The target is initiation factor 2B from unclassified Theionarchaea.

Target sequence: MRIEDDHLSGAAVLTERALDYLFTLADREYPSVDDFLSFLRKECLKLSESQKSMVSLRHELSHVMCSVEKAKEEKEKGKRKETEEILEELKQVLRQSATERLHCLREAEITIIQTGTSLIKEGSLLLTHSRSSTVEKILLHAYQKKSFHVIVTESRPNFEGNLLAEVLGKAGIPVTLIVDAAASFFNPDVVLVGADSITPEYVINKIGTRFLAACFPIYVACSANKFTEEEVIIEEKDPAEVLTEQYENVTIRNYYFDRTPLKLIAGFITEHGILTPEKVKSLYFH

Starting minibinder sequence: NRREEKLFYTRIVFELDKLIDATKLSTSKRVRLYIIILKIDFAVSQGESRETIEKLIEEFFRVLEE

Computed backbone of the complex, before any changes:
């Protein structure tokens, strides 16, 4: 499945796949340095536009693109080299930058997993919504050390929660799978979700997160590359995923994401610790 | 050097992730392999010995081939 067509994978998985794709672009032939950079910019833009709510994707692709562009400037300022030699050096910068970013993401995730595990007590009841790979890893890691039960919402309209429930169940974790609206039947000790992006005003995450935040204190597991001051646009999705039939005077609308005010978040589990909304604002927003 | 070794194993682990996705596996085996991947990521991040990391990679392939 192409990255731009994937509606089931979370932001962290898609970002890693995008970095790997960029890595492979260094293996292609290009007529010139300018053609290489033009193609690379075009591909970064295409990927970023395909998943607009996933700010980590934009940040990581931009980081790699900037690294290559900076290297071009530096190599052109120094002793003049042949164009072919510069091109091969820039391809290697692309490979190195993509790998470095992948490594940084995985190191940050390990810290987040360790911190998130500390939030889970023996015998507790957890609830999660959507399928965050970071939350999934926290739960899989924590269960090696502690016993607990997980409530998983099916996560309409894409049902990625069903996939998470199967994975956790196969790992031996007791799971209760529910429709999204049934969450209020339960009194979980911890509600743990991921995020696609965090702005000064909102967490952007799977639709239904706003409702959960109204019912429970929620924790958001996220790496710092999901924080942005940029406007995050929530796009409408194919209404046929809700209902394929058409009724007179009925408009069908479909959204994958919603917005949750930061003040409703109990804490952000990051590679820098568990941060309050106020601490997040002071560290990441100016 | 240590940093280069970590980057090397990061590429290896990501290739193992891709292998899981590219292989037709039962959900049970996929979960077992995913847990091993997580253990490898921890070992790489915490700077554990090459021997420890390579034993986990060997376990990955042993489970894959069962």
């Amino acid at each position: 499945m192409r990255i731009e067509d994937d509606h089931l994978s979370g932001a962290a998985v898609l970002t890693e796949r995008a970095l790997d794709y960029l890595f492979t672009l260094a293996d292609r032939e290009y007529p010139s340095v300018d053609d290489f950079l033009s193609f690379l910019r075009k591909e970064c833009l295409k990927l970023s536009e395909s998943q607009k709510s996933m700010v980590s994707l934009r940040h990581e692709l931009s980081h790699v693109m900037c690294s290559v562009e900076k290297a071009k400037e530096e190599k052109e300022k120094g002793k003049r080299k042949e164009t072919e030699e510069i091109l091969e050096e820039l391809k290697q910068v692309l490979r190195q930058s993509a790998t470095e970013r992948l490594h940084c993401l995985r190191e940050a995730e390990i810290t987040i997993i360790q911190t998130g595990t500390s939030l889970i007590k023996e015998g507790s009841l957890l609830l999660t919504h959507s399928r965050s790979s970071t939350v999934e890893k926290i739960l899989l890691h924590a269960y090696q050390k502690k016993s607990f039960h997980v409530i998983v919402t099916e996560s309409r309209p894409n049902f990625e929660g069903n996939l998470l429930a199967e994975v956790l169940g196969k790992a031996g974790i007791p799971v209760t799978l529910i429709v999204d609206a049934a969450a209020s039947f339960f009194n979980p000790d911890v509600v743990l979700v991921g995020a696609d992006s965090i702005t000064p005003e909102y967490v952007i995450n799977k639709i239904g997160t706003r409702f959960l935040a109204a019912c429970f204190p929620i924790y958001v597991a996220c790496s710092a590359n999901k924080f942005t001051e940029e406007e995050v646009i929530i796009e409408e999705k194919d209404p046929a995923e809700v209902l394929t039939e058409q009724y007179e005077n009925v408009t069908i609308r479909n959204y994958y994401f919603d917005r949750t005010p930061l003040k409703l978040i109990a804490g952000f589990i990051t590679e820098h610790g568990i941060l309050t909304p106020e601490k997040v604002k002071s560290l990441y927003f100016h | 050097n240590r940093r280069e070794e970590k980057l090397f194993y990061t590429r290896i682990v990501f290739e193992l992730d891709k292998l899981i996705d590219a292989t037709k596996l039962s959900t049970s085996k996929r979960v077992r392999l995913y847990i091993i991947i997580l253990k490898i990521d921890f070992a790489v991040s915490q700077g554990e010995s090459r021997e420890t990391i390579e034993k986990l990679i060997e376990e990955f392939f042993r489970v894959l081939e069962e």

All structures and binding effects described here are computational predictions, with no experimental measurements behind them.

## Design 1: F14L, D17Y, L38F, D41I

On the binder's first helix, Phe14 lay against the target's Glu16, Asp20 and Leu102. On its second, Leu38 touched the target's Lys137 and His141. Binder Asp17 and Asp41, one on each helix, both formed salt bridges with target Arg106.

Together, the edits were predicted to weaken binding greatly, and the starting design remained the running best. No reliable bound arrangement emerged. Removing both acidic partners of Arg106 was a plausible cost, though the packing changes could also have contributed.

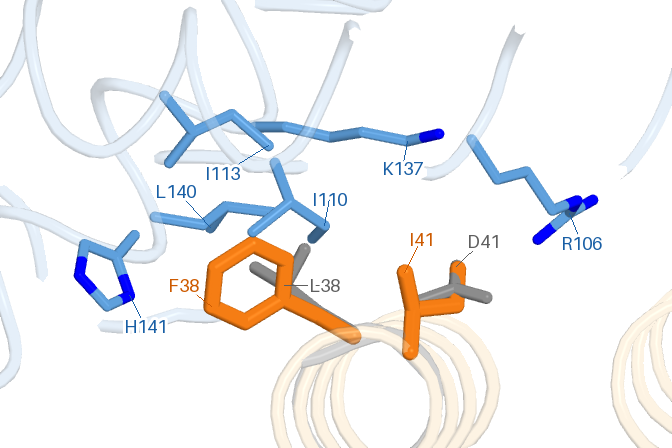
L38F and D41I overlaid on the earlier pose near target Arg106, Lys137 and His141, with old side chains gray, new ones orange and target residues blue. Dashes in these pictures mark polar contacts in a single prediction; some don't hold up in repeat predictions, and the text doesn't count them.

## Design 2: L7G, L38N, Q46S

Binder Leu7, on the first helix, rested against the target's Thr99, Glu100 and His103. Binder Leu38 met target Lys137 and His141, while binder Gln46 only grazed target Gln114.

Binding was predicted to weaken sharply, and the edits were dropped. The complex could not be modelled with confidence. Losing both leucines probably stripped nonpolar packing from each helix, and glycine also tends to destabilize helices.

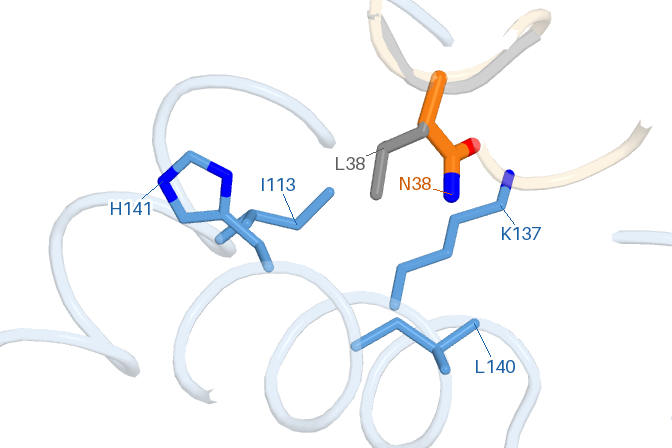
L38N overlaid on the earlier pose beside target Lys137, Leu140 and His141.

## Design 3: L7N, K18D, L38E, F42Y

Alongside the same leucines, this design changed binder Lys18, which paired with target Asp20, and binder Phe42, which sat against the target's Ile110, Ile113, Gln114 and His141.

The prediction was for much weaker binding, so the running best stood. With no dependable pose, the cause was uncertain, but K18D would have replaced attraction to Asp20 with repulsion, and the other edits added polar groups at packing sites.

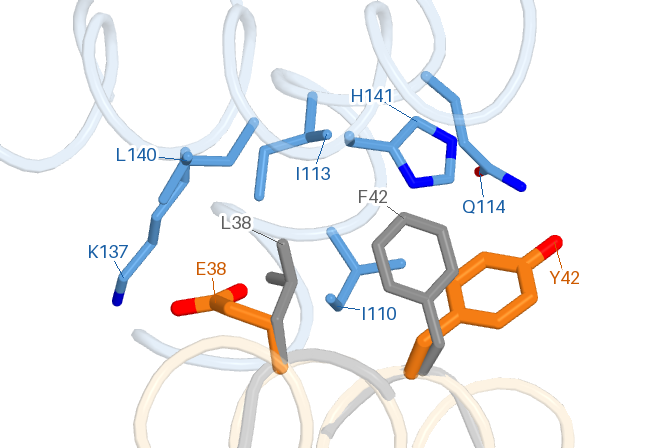
F42Y and L38E overlaid on the earlier pose near target Ile110, Ile113, Lys137 and His141.

## Design 4: L7A, T10A, K18W, Y34P

Binder Leu7 and Thr10 both touched target His103, with Thr10 also hydrogen bonding to it and contacting target Leu102. Binder Lys18 paired with target Asp20, and binder Tyr34 lay along the target's Glu136, Lys137 and Leu140.

This combination was predicted to weaken binding severely and was set aside. Its placement was unresolved. The alanines would have thinned the packing around His103, tryptophan could not keep the salt bridge, and proline may have distorted the second helix.

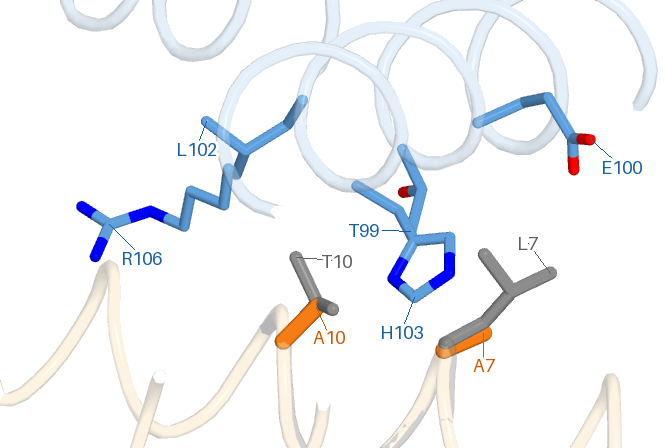
T10A and L7A overlaid on the earlier pose near target Thr99, Leu102 and His103.

## Design 5: D17E

Binder Asp17 formed a salt bridge with target Arg106 while sitting close to the like charge of target Glu16.

This single edit was predicted to strengthen binding, and the design became the running best. Glu17 had the same favorable and unfavorable neighbors, so the contacts did not explain the gain. Glutamate's longer reach or greater helix propensity may have helped.

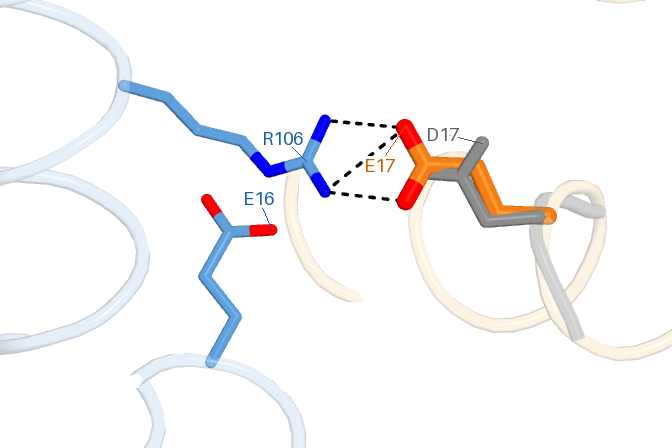
D17E with target Glu16 and Arg106.

## Design 6: L7A, R11E, E15Q, V31G

Binder Arg11 formed a salt bridge with target Asp20, touched Phe23 and hydrogen bonded to Thr99, against which binder Leu7 also packed. Binder Glu15 was near that same aspartate, and binder Val31 contacted the target's Val167, Lys170 and Ala171.

A large weakening of binding was predicted, and nothing was kept. No credible pose was obtained. Any relief from neutralizing Glu15 was probably outweighed by reversing the charge at position 11 and shrinking the nonpolar side chains.

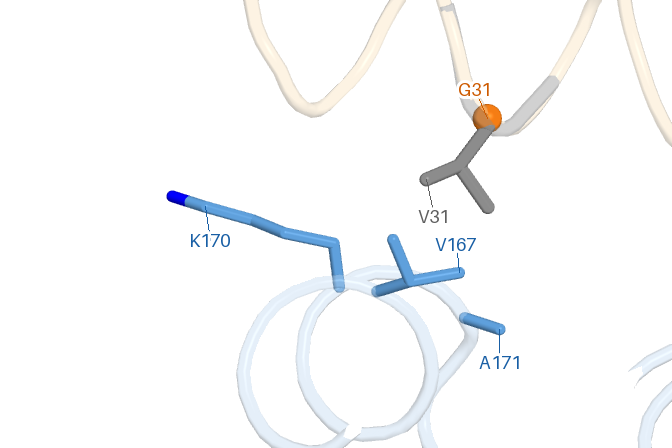
V31G overlaid on the earlier pose beside target Val167, Lys170 and Ala171.

## Design 7: F14Y, S28G, R30K

Binder Phe14 covered the target's Glu16, Asp20 and Leu102. On the second helix, Ser28 brushed target Lys170 and Arg30 had no consistent partner.

Predicted binding was essentially unchanged, and the running best stayed. Tyr14 kept the same packing, while Gly28 and Lys30 remained peripheral. The site apparently had room for a hydroxyl on the ring.

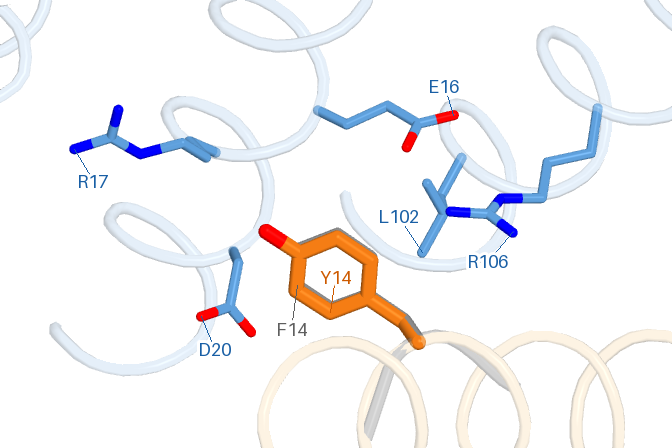
F14Y among target Glu16, Arg17, Asp20, Leu102 and Arg106.

## Design 8: L7N, I35A, S45M

Binder Leu7 spanned the target's Thr99, Glu100 and His103. On the second helix, Ile35 lightly touched target Gln144 and Ala171, and Ser45 met target Ile110.

The edits were predicted to weaken binding substantially and were discarded. Asn7 retained only Thr99, and Ala35 had no steady partner. Met45 spread across the target's His103, Arg106, Glu107 and Ile110, but binder Arg11 lost its hydrogen bond to Thr99 and binder Leu38 left Lys137. The bulky methionine may have shifted the binder, while lost leucine packing fitted the earlier results at position 7.

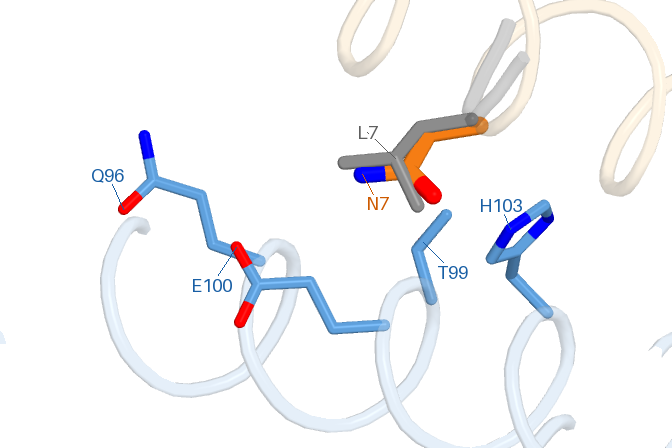
L7N with target Gln96, Thr99, Glu100 and His103.

## Design 9: R3Y, F14Y, Y34K

In the running best, binder Arg3 only skimmed target Glu100 and His103, and binder Tyr34 no longer held a steady contact. Binder Phe14 still lay on the target's Glu16, Asp20 and Leu102.

These edits were predicted to strengthen binding, and all were carried forward. Tyr3 packed against Glu100, Tyr14 preserved the existing contacts, and Lys34 formed a salt bridge with target Glu136 despite the nearby positive charge of target Arg131. Since F14Y had appeared in a neutral design, the new contacts at positions 3 and 34 were the likelier contributors.

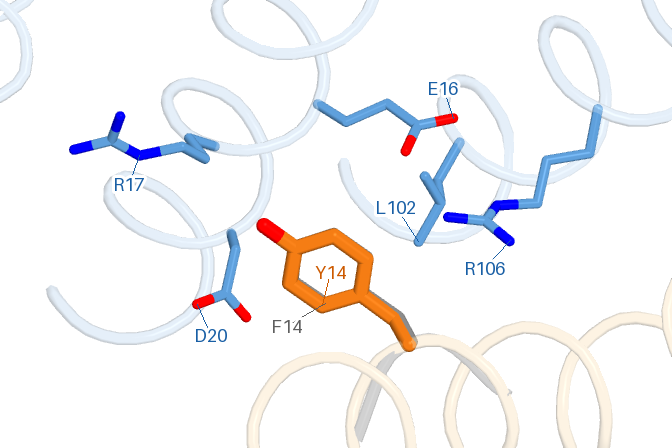
F14Y with target Glu16, Asp20 and Leu102, alongside Arg17 and Arg106.

## Design 10: R11S, E17K, T27I

Binder Arg11 engaged the target's Asp20, Phe23 and Thr99, and binder Glu17 paired with target Arg106. On the second helix, Thr27 hydrogen bonded to target Glu166 and touched Lys170.

Binding was predicted to become far weaker, leaving the running best in place. The binder could not be positioned confidently. Serine would have forfeited the salt bridge to Asp20, and Lys17 probably repelled Arg106.

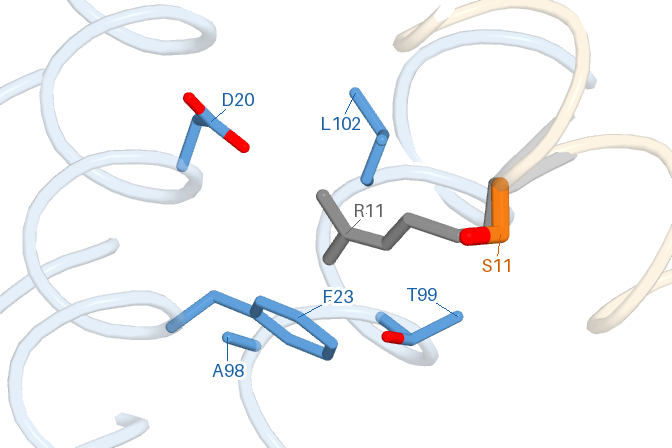
R11S overlaid on the earlier pose near target Asp20, Phe23 and Thr99.

## Design 11: R11F, I37V, S45A

Binder Arg11, with its links to the target's Asp20, Phe23 and Thr99, was changed again. Binder Ile37 had no lasting target contact, and binder Ser45 touched target Ile110.

The set was predicted to weaken binding and was not retained. Phe11 made only glancing contact with Phe23, Val37 remained unengaged, and Ala45 kept Ile110. The loss of arginine's salt bridge and hydrogen bond was the most likely explanation.

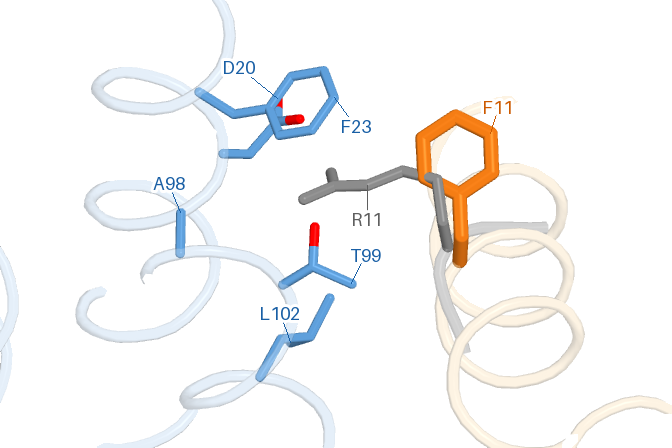
R11F near target Asp20, Phe23, Thr99 and Leu102.

## Design 12: V13A, T27M, I35Y, S45A

Binder Val13, on the first helix, and Ile35, on the second, were marginal contacts with target Arg106 and Gln144, respectively. Binder Thr27 hydrogen bonded to target Glu166 and touched Lys170, while binder Ser45 met target Ile110.

Stronger binding was predicted, making this the running best. Tyr35 hydrogen bonded to the backbone of target Leu140 and packed against Leu140, Gln144 and Ala171. Met27 gave up the hydrogen bond but kept its packing, Ala45 added target Glu107, and Ala13 stayed marginal. Binder Ser28 also settled against Lys170. Tyrosine's reach into an underused patch was an attractive explanation, although that edit was never tested alone.

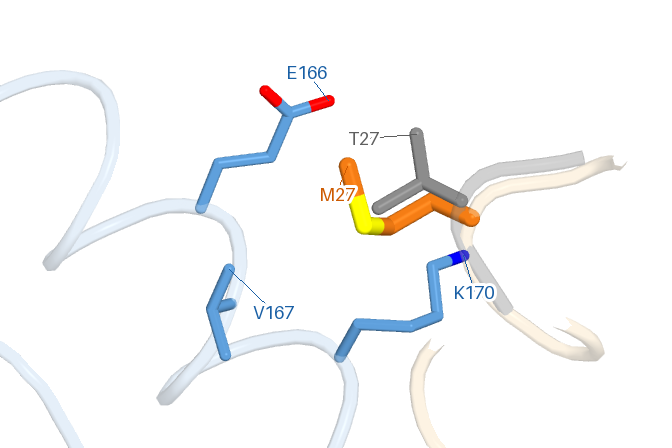
T27M beside target Glu166, Val167 and Lys170.

## Design 13: K6F, R11K, D41S, F42Y

Binder Lys6, Arg11 and Asp41 formed salt bridges with the target's Glu107, Asp20 and Arg106, respectively. Binder Phe42 occupied the patch formed by target Ile110, Ile113, Gln114 and His141.

The edits were predicted to weaken binding drastically, and none was adopted. No trustworthy complex resulted. Phe6 and Ser41 could not form salt bridges, lysine may have lacked arginine's hydrogen bonding range, and Tyr42 may have placed a hydroxyl in a largely nonpolar site.

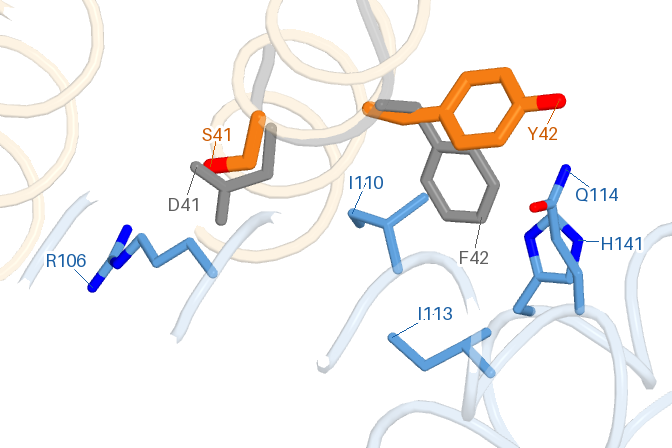
F42Y and D41S overlaid on the earlier pose near target Arg106, Ile110, Ile113 and His141.

## Design 14: T10S, S28D, K34M, Q46E

Binder Thr10 touched target Leu102 and hydrogen bonded to His103. On the second helix, Ser28 met target Lys170, Lys34 paired with target Glu136, and Gln46 grazed target Gln114.

Binding was predicted to stay about the same, so the running best held. Ser10 kept His103 but lost Leu102, Asp28 still touched Lys170, Met34 traded the salt bridge for packing on target Val167, and Glu46 hydrogen bonded to Gln114. Elsewhere, binder Arg11 reached Leu102 and binder Glu17 paired with target Lys137, while binder Leu38 lost Lys137 and Ala45 lost target Glu107. Gains and losses apparently balanced.

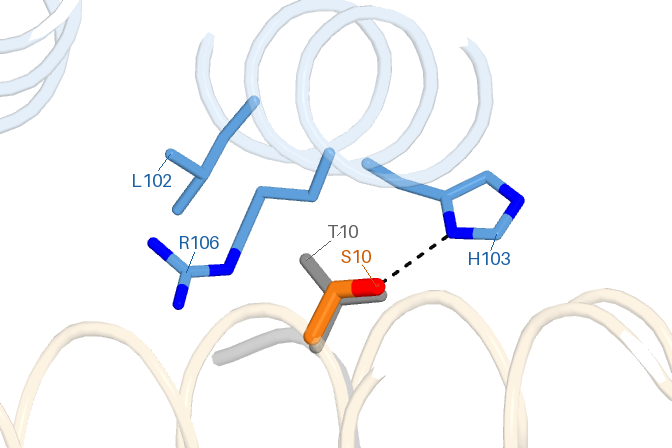
T10S with target Leu102, His103 and Arg106.

## The final design

Design 12 was the best overall, carrying R3Y, V13A, F14Y, D17E, T27M, Y34K, I35Y and S45A. It had a confidently modelled interface and was predicted to bind much more strongly than the start.

Final sequence: NRYEEKLFYTRIAYELEKLIDATKLSMSKRVRLKYIILKIDFAVAQGESRETIEKLIEEFFRVLEE

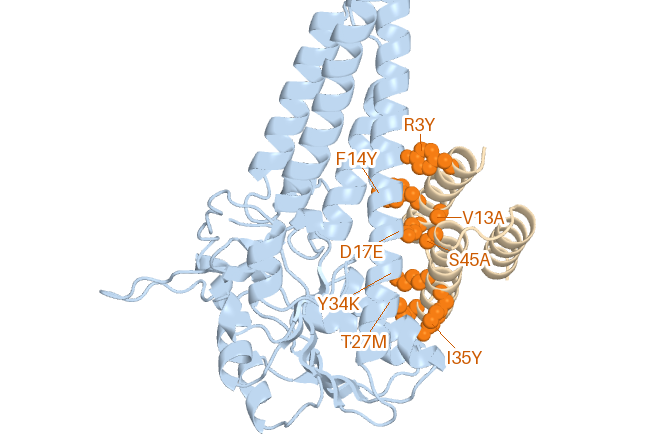
The final complex, with the target pale blue, the binder pale orange and side chains differing from the start as orange spheres.

## What this target wants

The predictions favored charge pairing around nonpolar packing, although most evidence came from combined edits. On the binder's first helix, that meant lysines at 6 and 18 for target Glu107 and Asp20, leucine at 7, a small hydroxyl side chain at 10 for target His103, arginine at 11 for target Asp20 and Thr99, and an aromatic ring at 14. Target Arg106 was best served by acids at binder positions 17 and 41, with glutamate preferred at 17.

On the second helix, the predictions favored Val31, Leu38 and Phe42 for packing, tyrosine at 35 to reach the backbone of target Leu140, and a small residue at 45. Binder positions 28 and 34 appeared more tolerant.

Every design replacing binder Leu7, Arg11, Leu38 or Phe42 was predicted to weaken binding. Such replacements looked best avoided, as did charge reversals facing target Asp20 or Arg106 and proline within a helix.